Student: The target is a bacterial TfoX domain protein.

Target sequence: MFGGVGLYAQGLFFGLIDDDTLYLKGDESLRPDFEAAGSLQFAPFGMSPMAYWSAPAEALDEPDLMVEWARRSIAVAAARKTRKAR

Starting nanobody, numbered sequentially: QVQLQESGGGLVQAGGSLRLSCAASGTISSTKPMGWYRQAPGKQREWVAGILTDGLALYADFVKGRFTISRDNAKNTVFLQMNSLKPEDTAVYYCNRFVLRRSLDDLPWGKGTQVTVSS

Predicted complex (target, then binder):
């Protein structure tokens, strides 16, 4: 599927690195925030877009923003695994 | 400027263990997210593990339970406990801020610490 590295936290796959670009797991509720930050959806050549968006550029240099985005993506992964309302 | 000093590498047989240390000086706060990276000969530097400001540990998929990142805030030091080492873990290991998308050329890399795993 992709030739990069998967990212795990607490046993949940929540992101990936492909060709030195970090992508974070998202869903339809998080998509508007990614798009407002200028993030692009992960769509490797010959594949449909996947539920991962490039990390916002400002988060790459701002540790508190990176923590915030990472935890939002982890929450998406946790909710998808259970597929229950929280 | 930030100075990063990695240590703890060495030669170890497969299945062995090593504990790497990263001493940070200068402007890096003990509360900033930090990470470990590695580079094998002829390969690009790759992320291994990260630790967020609240202590949450993140790992690359190839690590899966073999390595543990931790932090001692009093000493401004980050550690990587590496267990069940394999020959493919042979690389120079570096610490830095947890920054995965940026060009690596503008980060203040240290000299790293060599880990060599023999079969």
């Amino acid at each position: 599927m992709f030739g990069g590295v998967g990212l795990y936290a607490q046993g949940l796959f929540f992101g990936l690195i492909d060709d030195d670009t970090l992508y974070l797991k998202g869903d339809e509720s998080l998509r508007p925030d990614f798009e407002a930050a200028g993030s692009l959806q992960f769509a490797p050549f010959g594949m449909s877009p996947m539920a991962y968006w490039s990390a916002p550029a400002e988060a790459l240099d701002e540790p508190d923003l990176m923590v915030e985005w990472a935890r939002r993506s982890i929450a998406v992964a946790a909710a998808r695994k259970t597929r229950k309302a929280r | 400027q930030v100075q990063l000093q990695e240590s703890g590498g060495g030669l170890v047989q497969a299945g062995g263990s090593l504990r790497l240390s990263c001493a940070a000086s200068g402007t890096i706060s003990s509360t900033k997210p930090m990470g470990w990276y590695r580079q094998a000969p002829g390969k690009q530097r790759e992320w291994v593990a990260g630790i967020l400001t609240d202590g949450l540990a993140l790992y690359a998929d190839f690590v899966k339970g073999r390595f543990t990142i931790s932090r001692d805030n009093a000493k401004n030091t980050v550690f990587l406990q590496m267990n069940s080492l394999k020959p493919e873990d042979t690389a120079v290991y570096y610490c830095n801020r947890f920054v995965l998308r940026r060009s690596l050329d503008d980060l203040p890399w240290g000299k790293g610490t060599q880990v060599t795993v023999s079969s």

Tutor: All structures and effects on binding here are computed predictions, not measurements.

Student: Is a design with K to Q at position 32 and R to L at position 101 a stronger binder than the starting one?

Tutor: Yes, it is predicted to be stronger, and becomes the current lead. In CDR3, R101 rests against target L60, whereas leucine also reaches target I17, D20, T21 and L22. In CDR1, Q32 gives up the lysine's faint touch on target P63, and framework K64 leaves target Y8. Leucine may suit that partly hydrophobic patch, but neither substitution is tested alone.

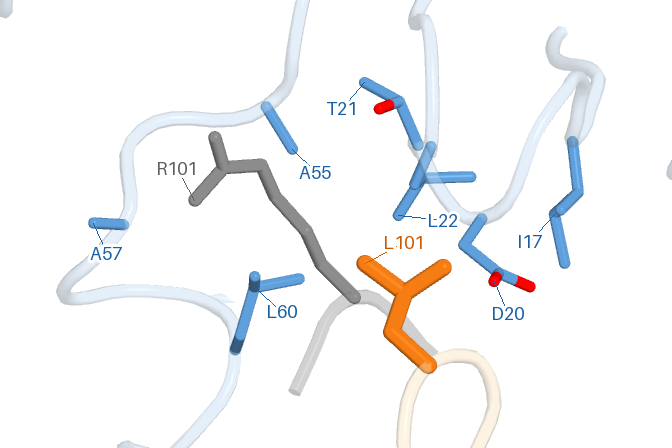
R to L at position 101, old side chain gray and new orange, with target residues including I17, L22 and L60 in blue. In every panel, a dashed line is a polar contact in that particular model; the text follows the consensus of the predictions, so the two can differ.

Student: What's the likely effect of D to L at position 54 with L to N at position 58?

Tutor: Likely a large loss in binding. In the current lead's CDR2, D54 forms a salt bridge with target R71, and L58 lies against target F14. The variant cannot be placed reliably, so I can only infer that losing the charge or the hydrophobic contact hurts.

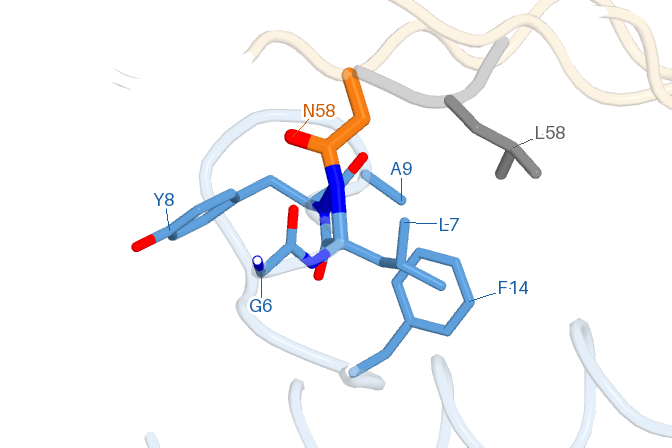
L to N at position 58, near target Y8, A9 and F14.

Student: How does L to V at position 52 with A to I at position 57 compare with the current lead?

Tutor: It probably falls far short, with no dependable binding mode. Binder L52 contacts target V67, while A57 only grazes target Y8 and A9. Both replacements branch close to the backbone, which might strain CDR2.

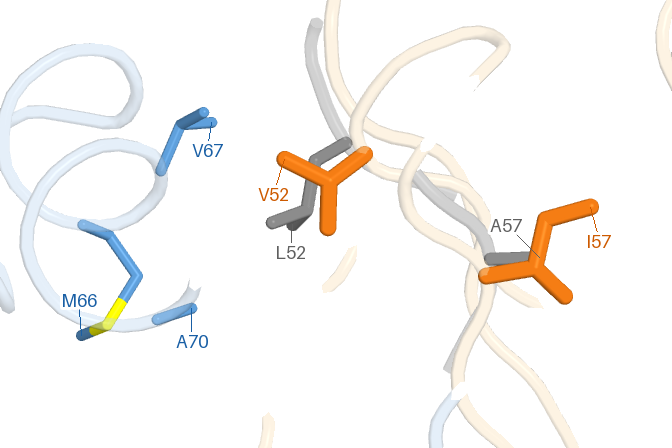
A to I at position 57 and L to V at position 52, with target M66, V67 and A70.

Student: Suppose we have P to I at position 33, A to F at position 57 and L to Y at position 101. Is that a poorer binder?

Tutor: Yes, a much poorer one in the prediction. Binder P33 normally sits against target P63. All three replacements are larger, so crowding is plausible, but no trustworthy structure shows where.

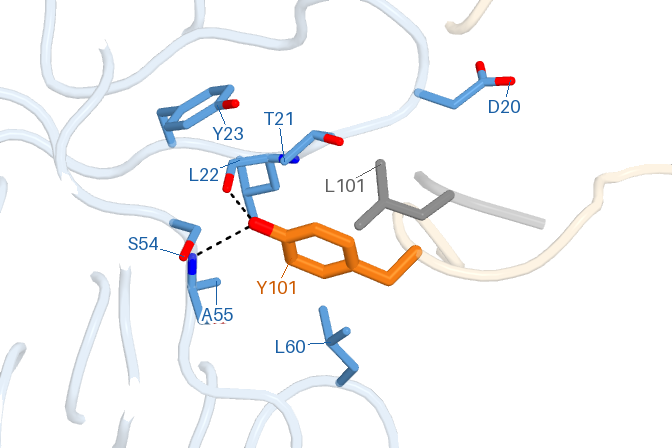
L to Y at position 101, near target D20, L22 and L60.

Student: If we swap in D to Q at position 54 and L to H at position 101, does the binder hold on differently?

Tutor: Yes, it is expected to lose much of its hold. Glutamine lacks the charge that pairs with target R71, and histidine is more polar than the leucine beside target I17 and L22. Either could matter, and the variant's own contacts are uncertain.

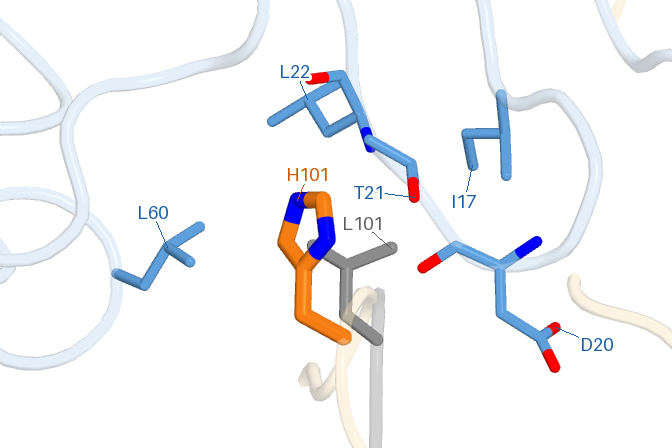
L to H at position 101, near target I17, L22 and L60.

Student: Explain what D to Y at position 54 with L to V at position 58 does.

Tutor: It severely impairs predicted binding, leaving no clear docking position. Tyrosine cannot keep the salt bridge to target R71, and the shorter valine may not reach target F14.

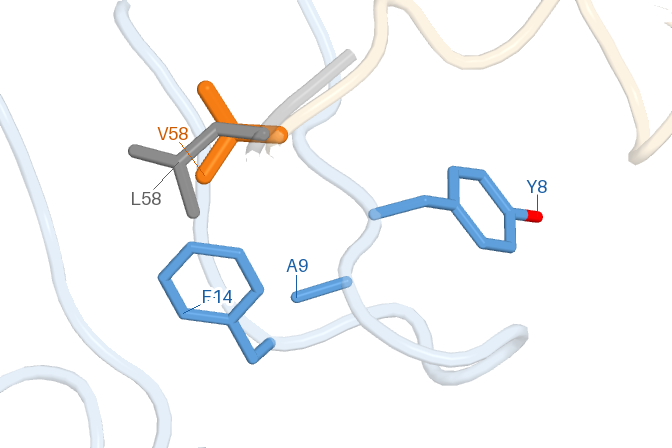
L to V at position 58, with target Y8, A9 and F14.

Student: Is a design with L to F at position 52, L to R at position 56 and L to I at position 101 stronger than the current lead?

Tutor: No, it is predicted to be far weaker, with no credible complex. Binder L56 lies against target R71 and I74, so arginine there would put like charges together. The changes in shape beside target V67 and L22 could also contribute.

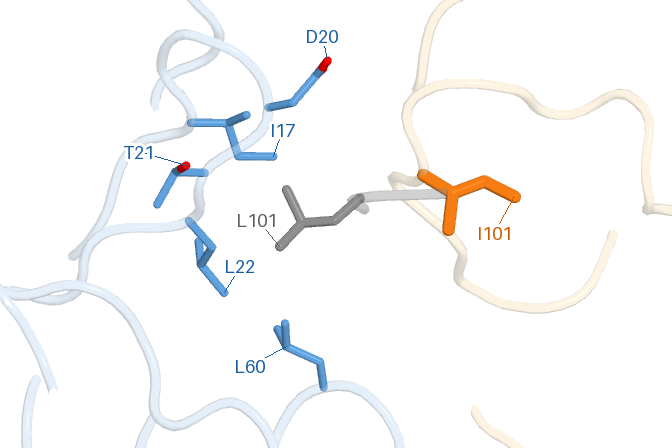
L to I at position 101, overlaid on the current lead's pose near target I17, L22 and L60.

Student: What should we expect from D to V at position 54, L to W at position 58 and Y to S at position 59?

Tutor: Likely a heavy loss in binding, with no settled placement. Valine removes the charge facing target R71, and tryptophan may crowd target F14. Binder Y59 hydrogen-bonds to target Y8 backbone to backbone, which serine could in principle also do.

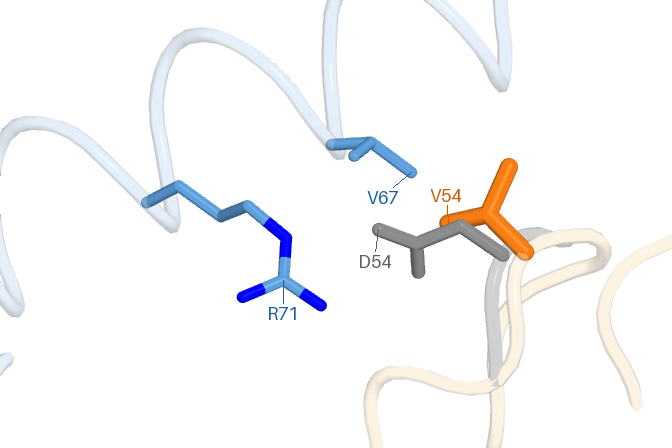
D to V at position 54, overlaid on the current lead's pose beside target V67 and R71.

Student: Evaluate D to E at position 54, L to W at position 100 and L to Y at position 101.

Tutor: This design probably does far worse than the current lead. Binder L100 and L101 both touch target I17 and L22, and two large rings may overfill that space. Glutamate keeps the charge but lengthens its reach. Without a reliable structure, the cause stays open.

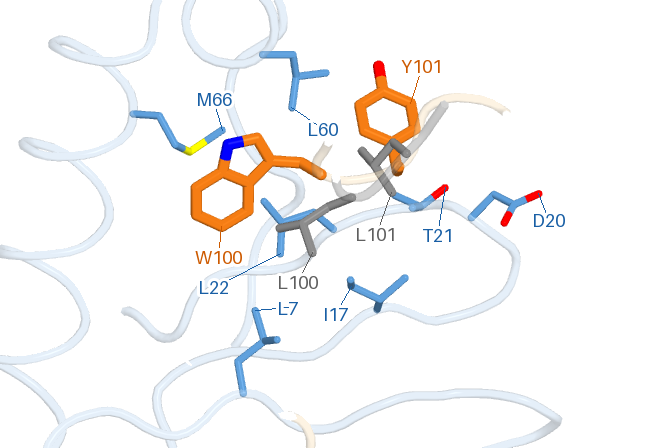
L to W at position 100 and L to Y at position 101, near target L7, I17, L22 and M66.

Student: Would L to Y at position 56 with L to M at position 101 make a poorer binder?

Tutor: Yes, a far poorer one is predicted, and its placement is unresolved. The leucine at 56 meets target R71 and I74, and the one at 101 meets the patch around target L22. Both replacements can make hydrophobic contacts too, so the old contacts don't readily explain this.

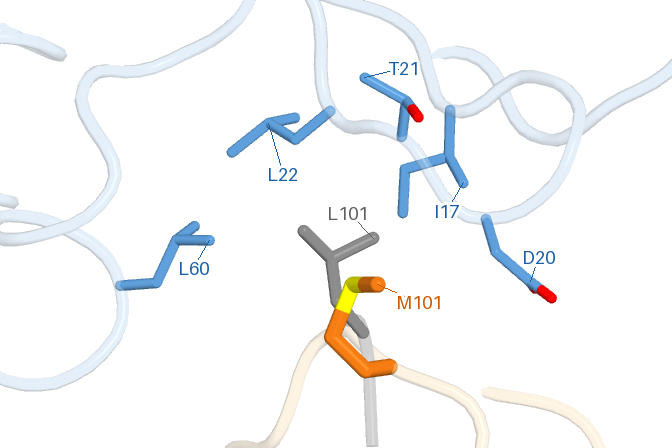
L to M at position 101, overlaid on the current lead's pose near target I17, L22 and L60.

Student: With L to M at position 52, L to I at position 56 and L to S at position 58, does the grip change?

Tutor: Yes, the modelled grip weakens sharply, and no convincing complex forms. Serine strips away the hydrophobic side chain facing target F14, making it a natural suspect, though the subtler changes beside target V67 and I74 cannot be cleared.

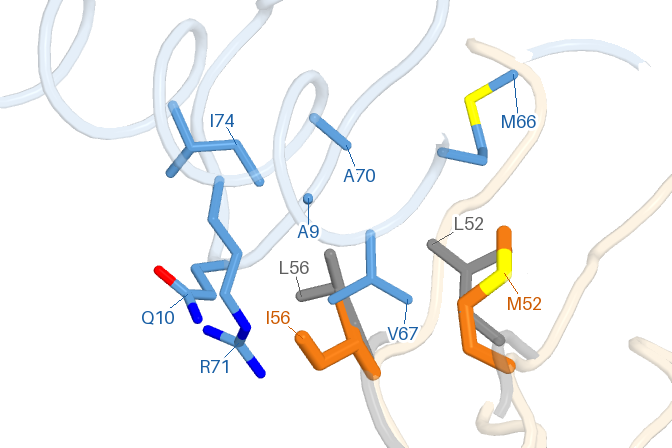
L to I at position 56 and L to M at position 52, overlaid on the current lead's pose near target V67, R71 and I74.

Student: What do F to L at position 98, L to F at position 100 and L to R at position 101 do to binding?

Tutor: They enhance predicted binding, and this becomes the current lead. F100 keeps leucine's contacts with target I17 and L22 and adds target L7 and M66. The restored R101 retains only target D20, to which binder R102 gains a backbone hydrogen bond. Position 98 has no lasting contact either way. Phenylalanine may fill the hydrophobic patch better, and leucine at 101 is evidently dispensable in this combination.

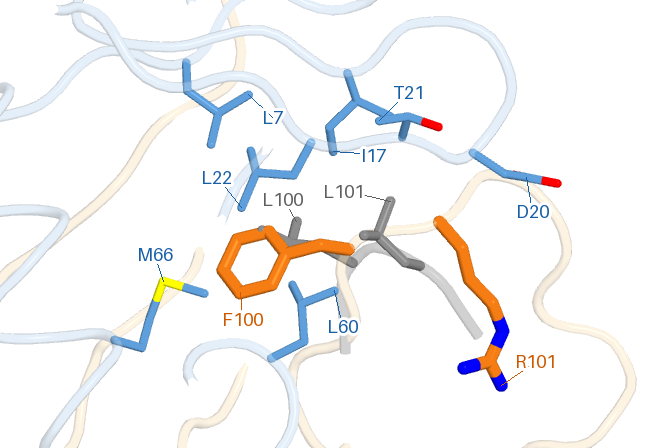
L to F at position 100 and L to R at position 101, near target L7, D20, L22 and M66.

Student: Do P to Q at position 33, L to I at position 52 and R to K at position 101 give a stronger binder?

Tutor: No, a much weaker one by prediction. Q33 still touches target P63, but I52 loses target M66 while keeping V67, and K101 trades target D20 for L60. Binder D54 and L56 also stop resting on target V67 and R71, respectively, suggesting a looser CDR2 fit.

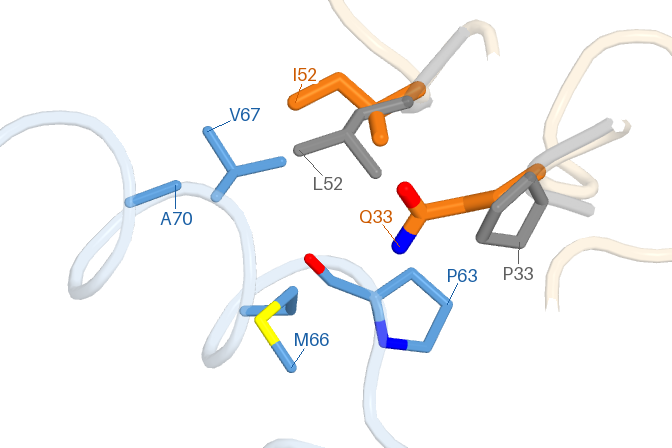
L to I at position 52 and P to Q at position 33, near target P63, M66 and V67.

Student: What's the likely result of T to S at position 31, T to V at position 53 and L to D at position 58?

Tutor: Likely a steep drop in binding. The binder docks differently: positions 31 and 53 move from target P63 to target V5 and F13, respectively. Position 58 leaves target F14 to touch target M47 and hydrogen-bond to the backbone of target S48. A charge may be unwelcome beside F14, and new contacts need not mean a better interface.

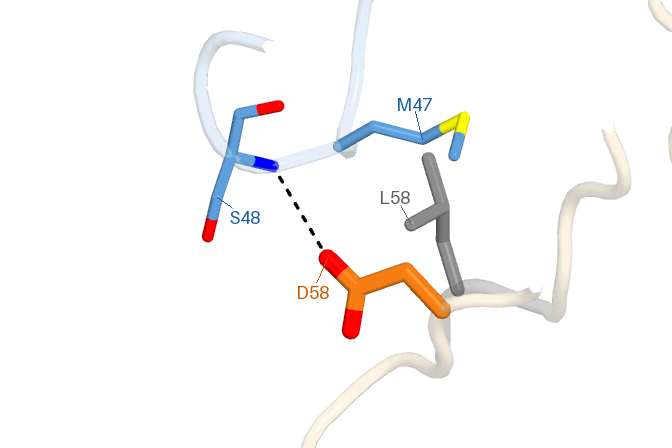
L to D at position 58, with the old binder overlaid on the new pose near target M47 and S48.

Student: How does D to F at position 54 with L to Q at position 56 measure up?

Tutor: It probably underperforms the current lead badly. Phenylalanine removes the salt bridge to target R71, and glutamine puts a polar group by target I74. These are inferred costs, since the variant has no reliable placement.

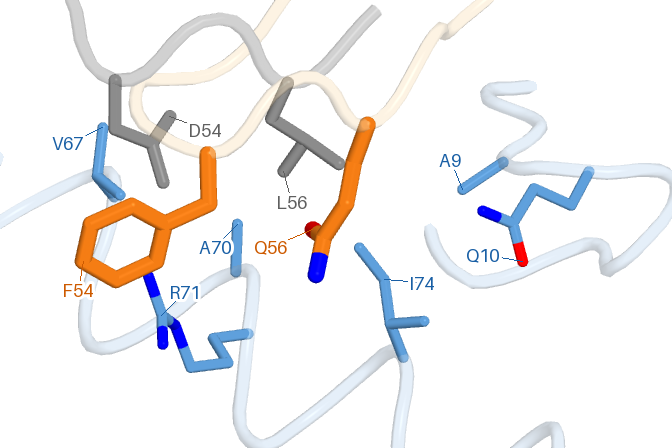
L to Q at position 56 and D to F at position 54, near target V67, R71 and I74.

Student: Suppose T to D at position 31 and L to S at position 52 are present. Is the binder poorer?

Tutor: No, it is predicted to be far better, and becomes the current lead. D31 only brushes target D64, as threonine does P63, and S52 keeps target V67 but loses M66. The binder shifts: its P33 gains target D64 and V67, and its D61 gains target V5. Meanwhile binder W47, D54 and F100 lose contact with target V5, V67 and I17, respectively. A smaller residue at 52 may let the binder settle differently, but D31 could share the credit.

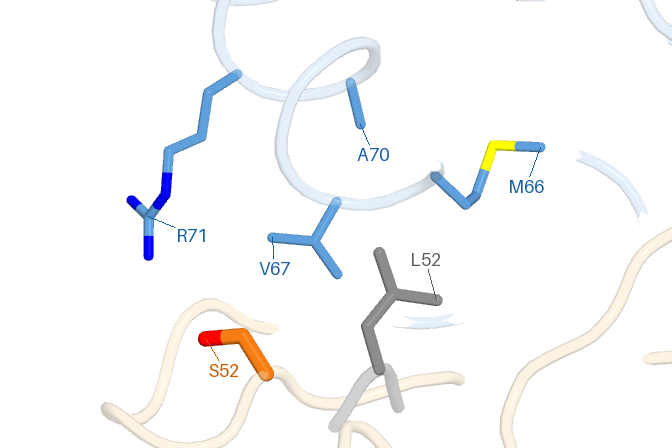
L to S at position 52, near target M66, V67 and R71.

Student: If we swap in P to A at position 33 and F to L at position 100, does the hold change?

Tutor: Yes, the predicted hold weakens. A33 keeps target P63 and makes a backbone hydrogen bond to target D64, but loses proline's snug contact with D64 and V67. L100 still touches target L7, L22 and M66, yet positions 100 and 101 both lose their backbone bonds to target L60. Binder R97 loses its hydrogen bond to the backbone of target D61, and V99 leaves that residue too. The two rings may therefore help position CDR3.

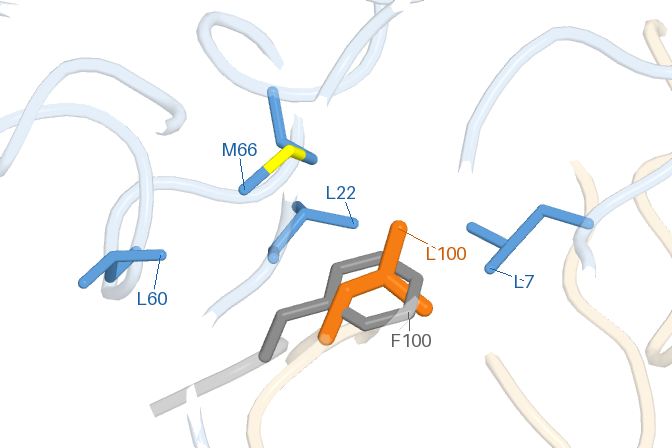
F to L at position 100, with target L7, L22, L60 and M66.

Student: Explain the effect of P to V at position 33 with R to N at position 97.

Tutor: It greatly impairs computed binding. Binder R97 forms a salt bridge with target D61, hydrogen-bonds to its backbone and leans on target P63, whereas the short, neutral asparagine makes no stable contact. V33 keeps target P63 and V67 but loses D64. Binder L56, F62 and V99 also part from target Q10, V5 and D61, respectively. Losing arginine is a plausible cause, though it isn't isolated.

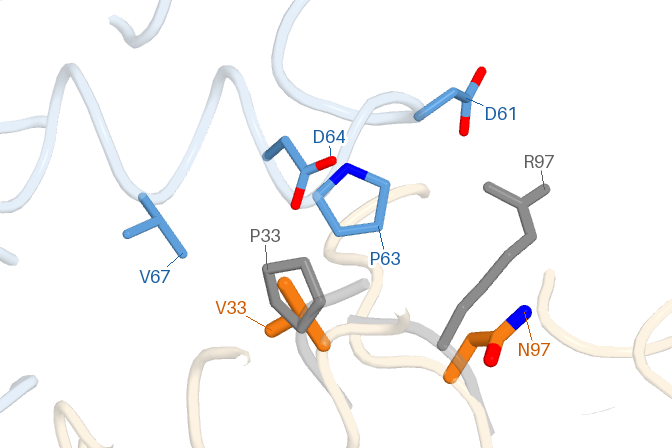
P to V at position 33 and R to N at position 97, with target D61, P63, D64 and V67.

Student: Which design is best overall?

Tutor: The current lead, predicted to bind far better than the start. It carries T to D at position 31, K to Q at position 32, L to S at position 52, F to L at position 98 and L to F at position 100.

Final sequence: QVQLQESGGGLVQAGGSLRLSCAASGTISSDQPMGWYRQAPGKQREWVAGISTDGLALYADFVKGRFTISRDNAKNTVFLQMNSLKPEDTAVYYCNRLVFRRSLDDLPWGKGTQVTVSS

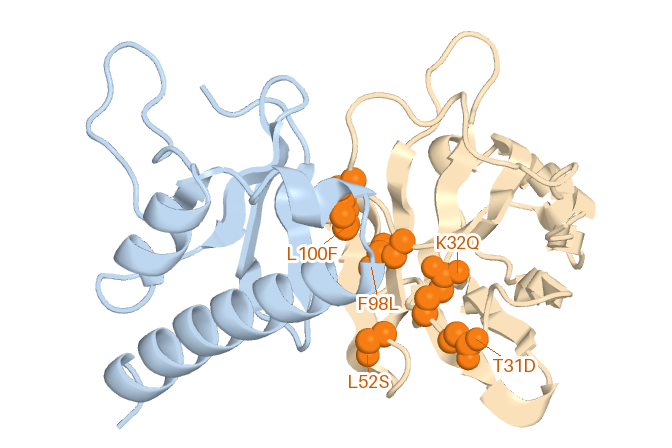
The final complex, target pale blue and binder pale orange, with side chains that differ from the start as orange spheres.

Student: So what does this target want from a binder?

Tutor: The predictions favor hydrophobic contacts flanked by complementary charges, though substitutions always come in groups, so individual roles are inferred. In CDR3, they favor phenylalanine at 100 against target L7, L22 and M66, with arginines at 97 and 101 pairing with target D61 and another at 102 with target D20.

In CDR2, they favor small serine at 52, introduced alongside CDR1's D31, aspartate at 54 facing target R71, and leucines at 56 and 58 against target I74 and F14. Proline at 33 fits the target helix at P63, D64 and V67, while binder Y59 and D61 make backbone bonds to target strand residues Y8 and G6.

They disfavor designs that remove the charge at 54 or 97, replace P33, L56 or L58, try other hydrophobic residues in place of leucine at 52, or put a ring at 101.